Engineer: The target is a cold-shock domain (CSD) protein from Flavobacteriaceae, with this sequence: MIKQIIKKLINTNKTNTMKEGTVKFFNNAKGFGFIKLNDSDEEIFVHSTNLIDDIKEDDKVKFDVEQGDKGLSAVKVSLI

The starting design is a 91-residue minibinder: SNNNNSEGEVSIEAMREFMAELEELARELERKKGHSPEYRELIEMLYDQIEVFRDMLEEIERRGASQKERRKLFDIMRILYRYIKRAYNAQ

Backbone model:
Amino acid sequence: MIKQIIKKLINTNKTNTMKEGTVKFFNNAKGFGFIKLNDSDEEIFVHSTNLIDDIKEDDKVKFDVEQGDKGLSAVKVSLI
Amino acid sequence: SNNNNSEGEVSIEAMREFMAELEELARELERKKGHSPEYRELIEMLYDQIEVFRDMLEEIERRGASQKERRKLFDIMRILYRYIKRAYNAQ
């Protein structure tokens, strides 16, 4: 049930809505970090291969959400 | 607007105790899912980040840090904890 809801959310939001958030941290050596979503209490994983711009702690970013192998991930991440 | 800022000071001892909980949770994730190649890379990334947190905490103990700096480190430690906990509980 939850997986089906996530799939529907991803499919409907891919073309319409960017999310916004603030980078909580980014580990440059390992190429990953977490973004705090503006509209929720959730944090979302980001990998360096999904960055459009380089990011660092406290940067304001916009991104899409996709279902990855390890859960939801931020993709097409760019600076606002 | 959210007015839930009843948090007290973040003590070094509380941060060390939470670090130990974070490390133990990462080991439990490794035991539960460490045979999966998919999770093995994630677990290595988590251990590396935990080492970064440990180094930052040791520096804070040596040099001292403001409550703002302590809370910032504590907040990102809690983010990682919640992430590992969700991964551990996933079917």

Where do they meet?

Analyst: The binder's second and third helices lie against the target's strands, which expose the aromatic rings of Phe25, Phe32, Phe34 and Phe45 alongside Lys24, Asn27, Glu43 and Asp58. Target loops add Lys30, Glu57 and Lys70. Every structure and binding outcome here is a computed prediction, with no assay behind it. Each candidate is compared with the parent, the best design up to that point.

Engineer: Binder Glu38, in the second helix, sits near the like charge of target Asp69. Tell me if E38D compromises binding.

Analyst: No, predicted binding is about the same, and the parent stays. Aspartate is shorter but still negative and still close to Asp69, so any repulsion presumably remains.

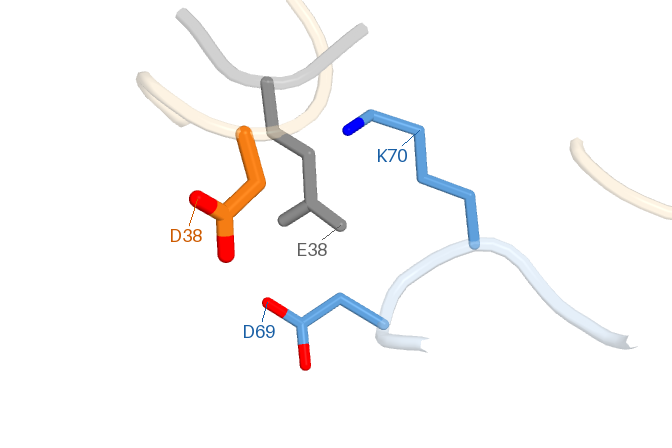
E38D beside target Asp69 and Lys70, with the old side chain in gray, the new one in orange and target residues in blue. Dashes in these pictures mark polar contacts in a single prediction; the discussion ignores those that don't recur across predictions.

Engineer: Binder Ile79, in the third helix, rests against target Lys24, Phe34 and Glu43. Verdict on I79A?

Analyst: Strongly detrimental in the prediction, with no reliable bound arrangement. Isoleucine can cover both an aromatic ring and the carbon stems of charged side chains. Alanine's methyl group probably leaves a hollow there.

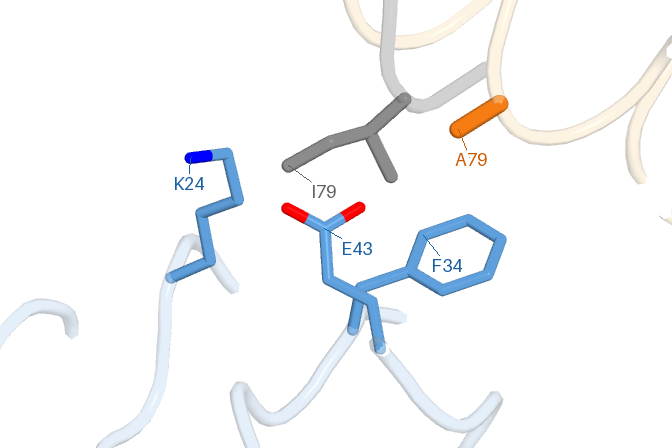
I79A with target Lys24, Phe34 and Glu43.

Engineer: One helical turn along, binder Tyr83 lies on target Phe34 and Phe45. Identify the impact of I79A+Y83W, which changes it together with Ile79.

Analyst: Predicted binding strength falls sharply, and the binder's placement is uncertain. The larger ring does not make up for losing isoleucine. Since I79A is so damaging alone, this says little about tryptophan itself.

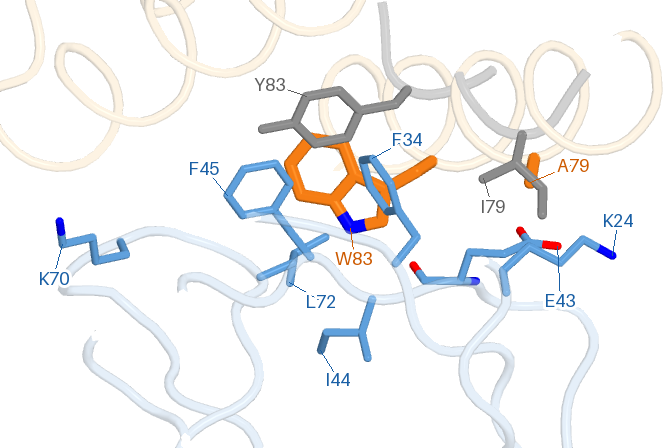
I79A+Y83W with target residues including Lys24, Phe34, Glu43 and Phe45.

Engineer: Binder Met45, in the second helix, touches target Phe32 and Phe45, while binder Ile76, in the third, touches Phe25. Tell me if M45I+I76Y compromises binding.

Analyst: Yes, predicted binding is weaker, and the complex no longer has a dependable geometry. One mutation swaps a flexible chain for a branched one, and the other adds a bulky ring. Either could disturb the fit against the phenylalanines, and this candidate cannot separate them.

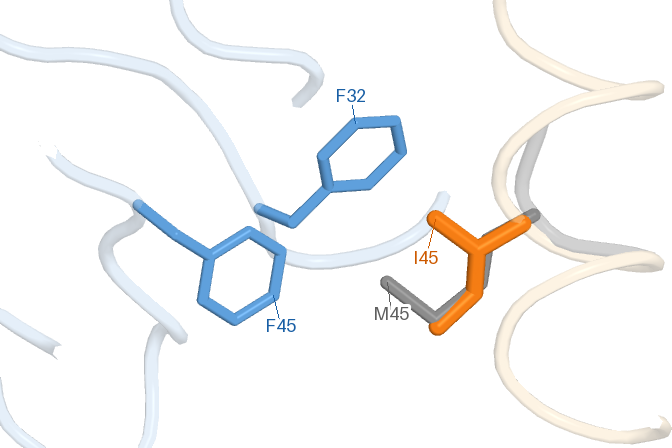
M45I laid onto the parent's pose, with target Phe32 and Phe45.

Engineer: Binder Gln49, in the second helix, lies against target Phe25 and Phe32 and hydrogen bonds to Asn27. Verdict on Q49K?

Analyst: Highly detrimental, as modelled, with no convincing placement. Glutamine's neutral amide can both donate and accept hydrogen bonds. Lysine only donates, and it would bring a charge into aromatic surroundings where shedding water is likely costly.

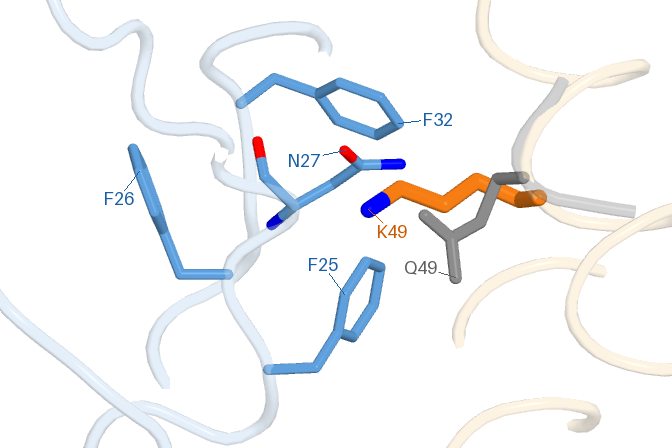
Q49K laid onto the parent's pose, with target Phe25, Phe26, Asn27 and Phe32.

Engineer: Binder Arg82, in the third helix, forms a salt bridge with target Glu43. Identify the impact of R82S.

Analyst: Expected binding strength decreases, and the docking becomes uncertain. Serine has neither the charge nor the reach to replace that bridge, which suggests the pairing helps hold the helix in position.

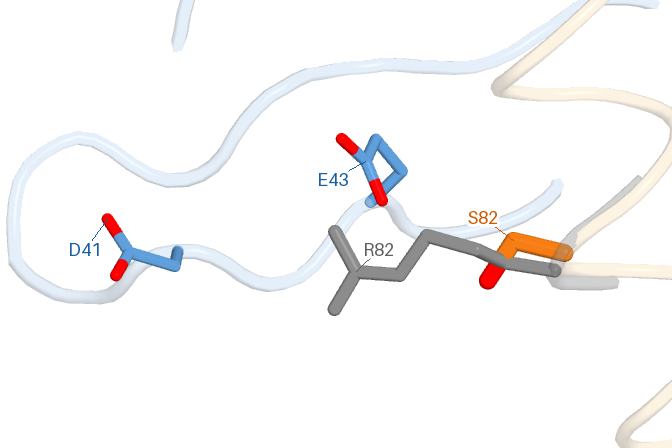
R82S with target Asp41 and Glu43.

Engineer: Earlier in that helix, binder Lys72 leans on target Glu57 and pairs with the charges of Glu57 and Asp58. Tell me if K72R compromises binding.

Analyst: No, predicted binding is essentially intact, though without a gain the parent keeps lysine. Arginine retains the packing and salt bridge with Glu57 but loses the bridge to Asp58. A long, positive side chain seems to be enough here.

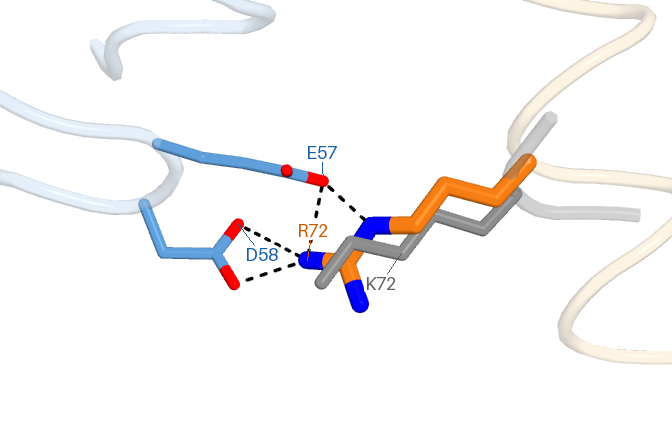
K72R with target Glu57 and Asp58.

Engineer: Binder Arg86, late in the third helix, only grazes target Glu42, and binder Glu38 still sits near target Asp69. Verdict on E38Q+R86F?

Analyst: Detrimental in the model, which finds no trustworthy arrangement. Glutamine should ease the repulsion from Asp69, while phenylalanine removes a positive charge near Glu42. The pair alone cannot show which is responsible.

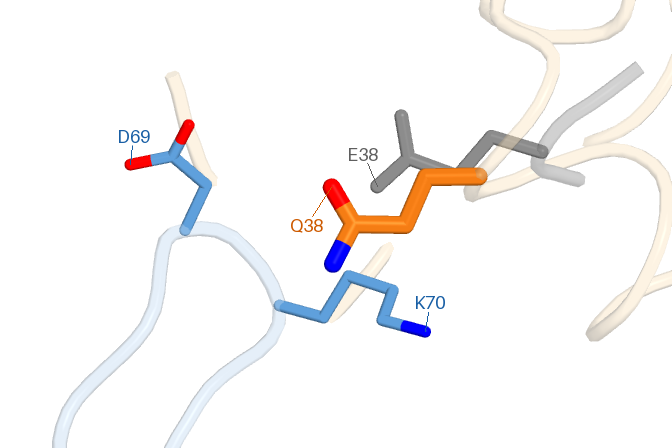
E38Q with target Asp69 and Lys70.

Engineer: Back to binder Met45, on target Phe32 and Phe45. Identify the impact of M45I by itself.

Analyst: Computed binding strength decreases, again without a settled placement. Isoleucine is hydrophobic too, so shape is the likely issue: methionine can bend to follow the rings, whereas isoleucine is shorter and branches near the backbone. This could account for the M45I+I76Y result, leaving tyrosine's effect unknown.

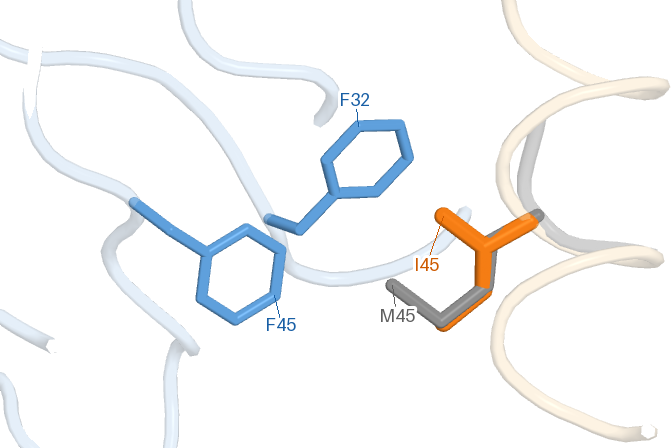
M45I as a single mutation laid onto the parent's pose, with target Phe32 and Phe45.

Engineer: Now binder Arg86, with its slight contact to target Glu42. Tell me if R86F alone compromises binding.

Analyst: Yes, predicted binding is badly compromised, and no clear complex emerges. So faint a contact does not explain so large a loss. Arginine may supply longer-range attraction to the acidic residues nearby, or phenylalanine may favor a competing arrangement. R86F could explain the earlier loss with E38Q, so there is no evidence against that glutamine.

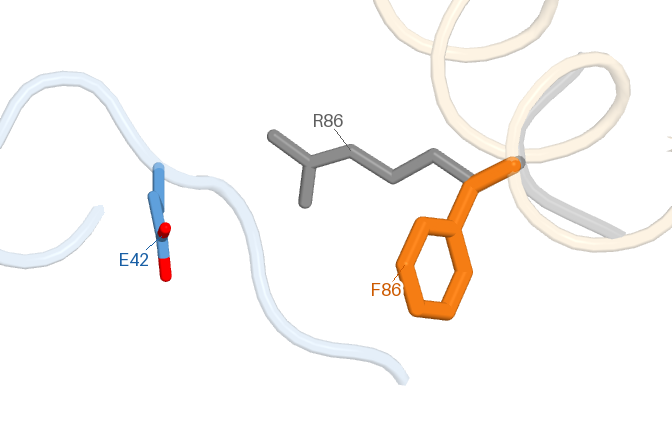
R86F laid onto the parent's pose, with target Glu42.

Engineer: Binder Tyr83 covers target Phe34 and Phe45. Verdict on Y83E?

Analyst: Severely detrimental by prediction, leaving the binding geometry unresolved. Glutamate gives up ring-to-ring packing and would put a negative charge against a hydrophobic patch, close to target Glu43. Both effects probably count against it.

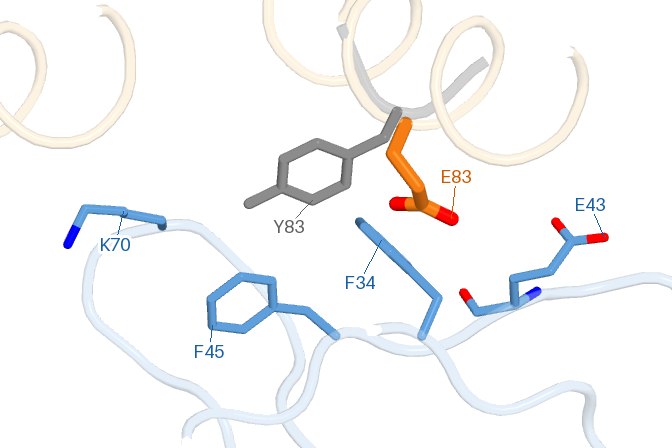
Y83E laid onto the parent's pose, with target Phe34, Glu43, Phe45 and Lys70.

Engineer: Return to binder Gln49, which touches target Phe25 and Phe32 and bonds to Asn27. Identify the impact of Q49N.

Analyst: Predicted binding strength decreases, though less than with lysine, and the placement is again doubtful. Asparagine keeps the amide on a chain one carbon shorter. Together, these candidates suggest the position needs both a neutral amide and glutamine's reach.

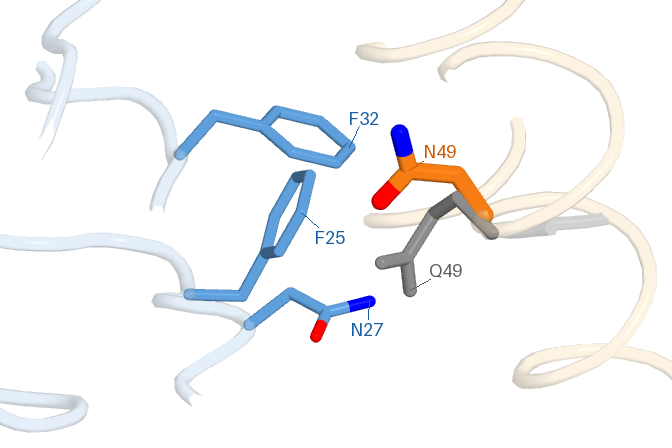
Q49N laid onto the parent's pose, with target Phe25, Asn27 and Phe32.

Engineer: Binder Ala87, near the end of the third helix, has no consistent contact with the target. Tell me if A87V compromises binding.

Analyst: It doesn't; it strengthens predicted binding, and this candidate becomes the parent. Valine just brushes target Lys70, while binder Lys72 loses its salt bridge to Asp58. Those contacts hardly explain the gain, although a little more nonpolar bulk may help fill the edge of the interface.

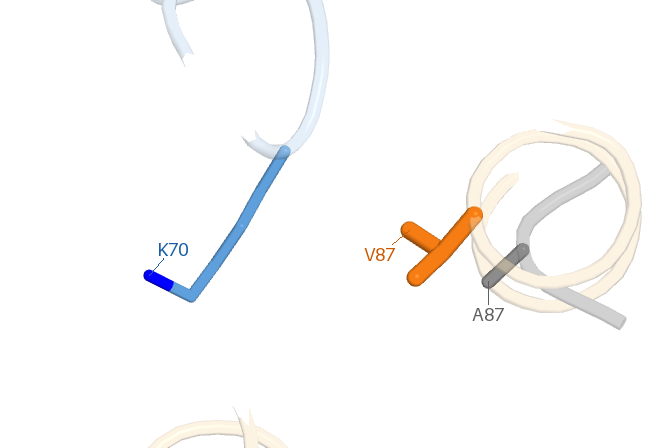
A87V with target Lys70.

Engineer: Binder Tyr39, in the second helix, hydrogen bonds to the backbone of target Asp69 and lies along Lys70. Verdict on Y39V?

Analyst: Very detrimental in the prediction, so the parent keeps tyrosine. Valine makes no lasting contact with the target, and the binder shifts position. Tyrosine's ring and hydroxyl probably anchor this loop, and a short nonpolar side chain can stand in for neither.

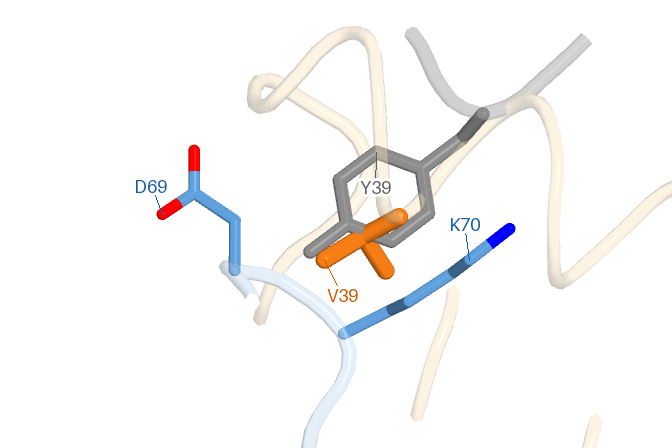
Y39V with target Asp69 and Lys70.

Engineer: Binder Leu42, in the second helix, also touches target Lys70, and binder Ile76 rests on Phe25. Identify the impact of L42W+I76N.

Analyst: Predicted binding strength increases greatly, making this the new parent. Binder Trp42 keeps the contact with Lys70. Binder Asn76 stays against Phe25 and adds a hydrogen bond to the backbone of target Lys24, and the bridge from binder Lys72 to target Asp58 returns. Tryptophan's broad face could suit lysine's stem and charge, while asparagine may satisfy an exposed backbone group. Neither mutation appears alone, so the gain belongs to the pair.

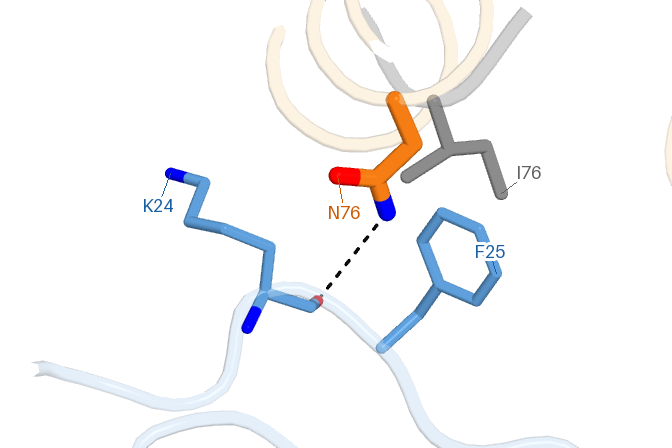
I76N with target Lys24 and Phe25.

Engineer: In this parent, binder Ile79 still meets target Lys24, Phe34 and Glu43. Tell me if I79A compromises binding here.

Analyst: Yes, modelled binding is much weaker, and isoleucine stays. This time the contacts can be read: alanine still touches Lys24 and Glu43 but no longer reaches Phe34. That points to covering the ring as a major part of isoleucine's role, one the other improvements do not replace.

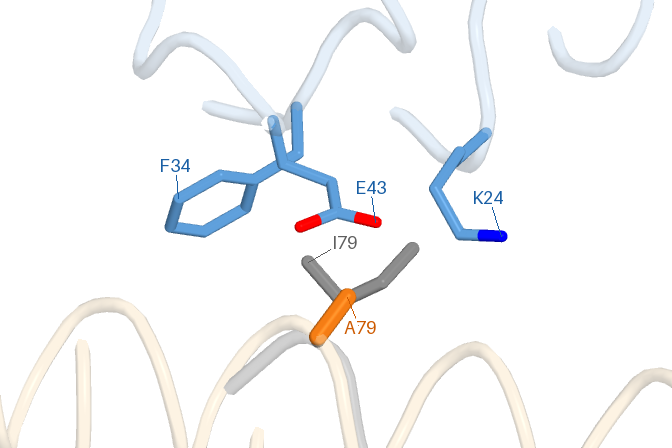
I79A in the updated parent, with target Lys24, Phe34 and Glu43.

Engineer: Binder Asp75, in the third helix, forms a salt bridge with target Lys24. Verdict on D75A?

Analyst: Beneficial, as predicted, and it is carried forward. Alanine has no regular target contact, but binder Ile79 now also reaches target Phe25. The bridge may have been worth little after the cost of displacing water, and alanine, which favors helices, may let the neighboring side chains settle more closely.

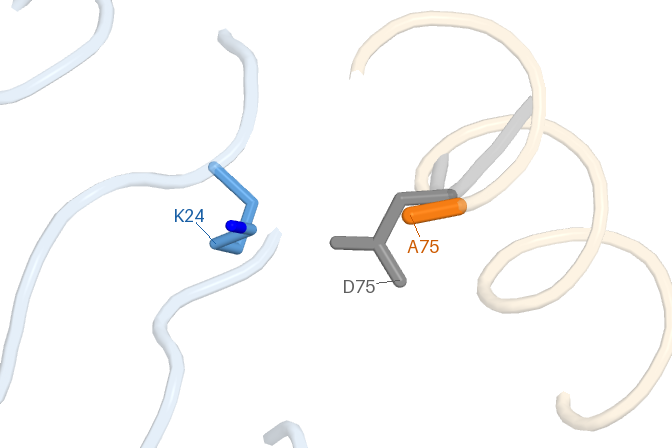
D75A with target Lys24.

Engineer: Which design comes out best overall?

Analyst: The one carrying L42W+D75A+I76N+A87V. Its predicted binding is far better than the starting design's, and its interface is modelled with confidence. Its sequence is: SNNNNSEGEVSIEAMREFMAELEELARELERKKGHSPEYREWIEMLYDQIEVFRDMLEEIERRGASQKERRKLFANMRILYRYIKRVYNAQ

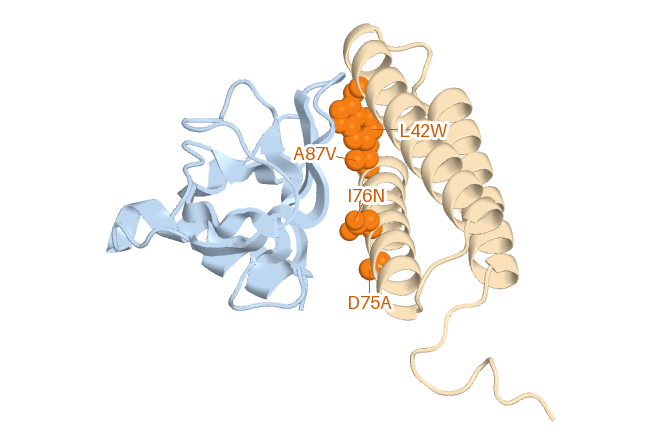
The final complex, with the target in pale blue, the binder in pale orange and side chains that differ from the start as orange spheres.

Engineer: What does this target want from a binder?

Analyst: The predictions favor close cover of its exposed phenylalanines. On the binder, that means flexible Met45 against target Phe32 and Phe45, bulky nonpolar Ile79 against Phe25 and Phe34, and aromatic Tyr83 against Phe34 and Phe45. Binder Phe53 also lies on Phe25, though no candidate tests it. Binder Gln49 provides a long, neutral amide that reaches target Asn27, which binder Asp48 also hydrogen bonds.

Around that core, they favor binder Tyr39 and Trp42 against target Lys70, with Trp42 supported only in combination with Asn76. That asparagine keeps its Phe25 contact in the final model, but its backbone hydrogen bond is no longer evident. Small nonpolar residues suit binder positions 75 and 87. Positive side chains suit the target's acidic edges: lysine or arginine at binder position 72 for Glu57, Arg82 for Glu43, and Arg86, whose role is less clear.

The predictions disfavor shrinking binder Tyr39, Gln49, Ile79 or Arg82, putting isoleucine at 45 or phenylalanine at 86, and placing a charge against the rings at 49 or 83. Salt bridges need judging individually, since predicted binding suffers without the one to target Glu43 but improves when binder Asp75 gives up the one to Lys24.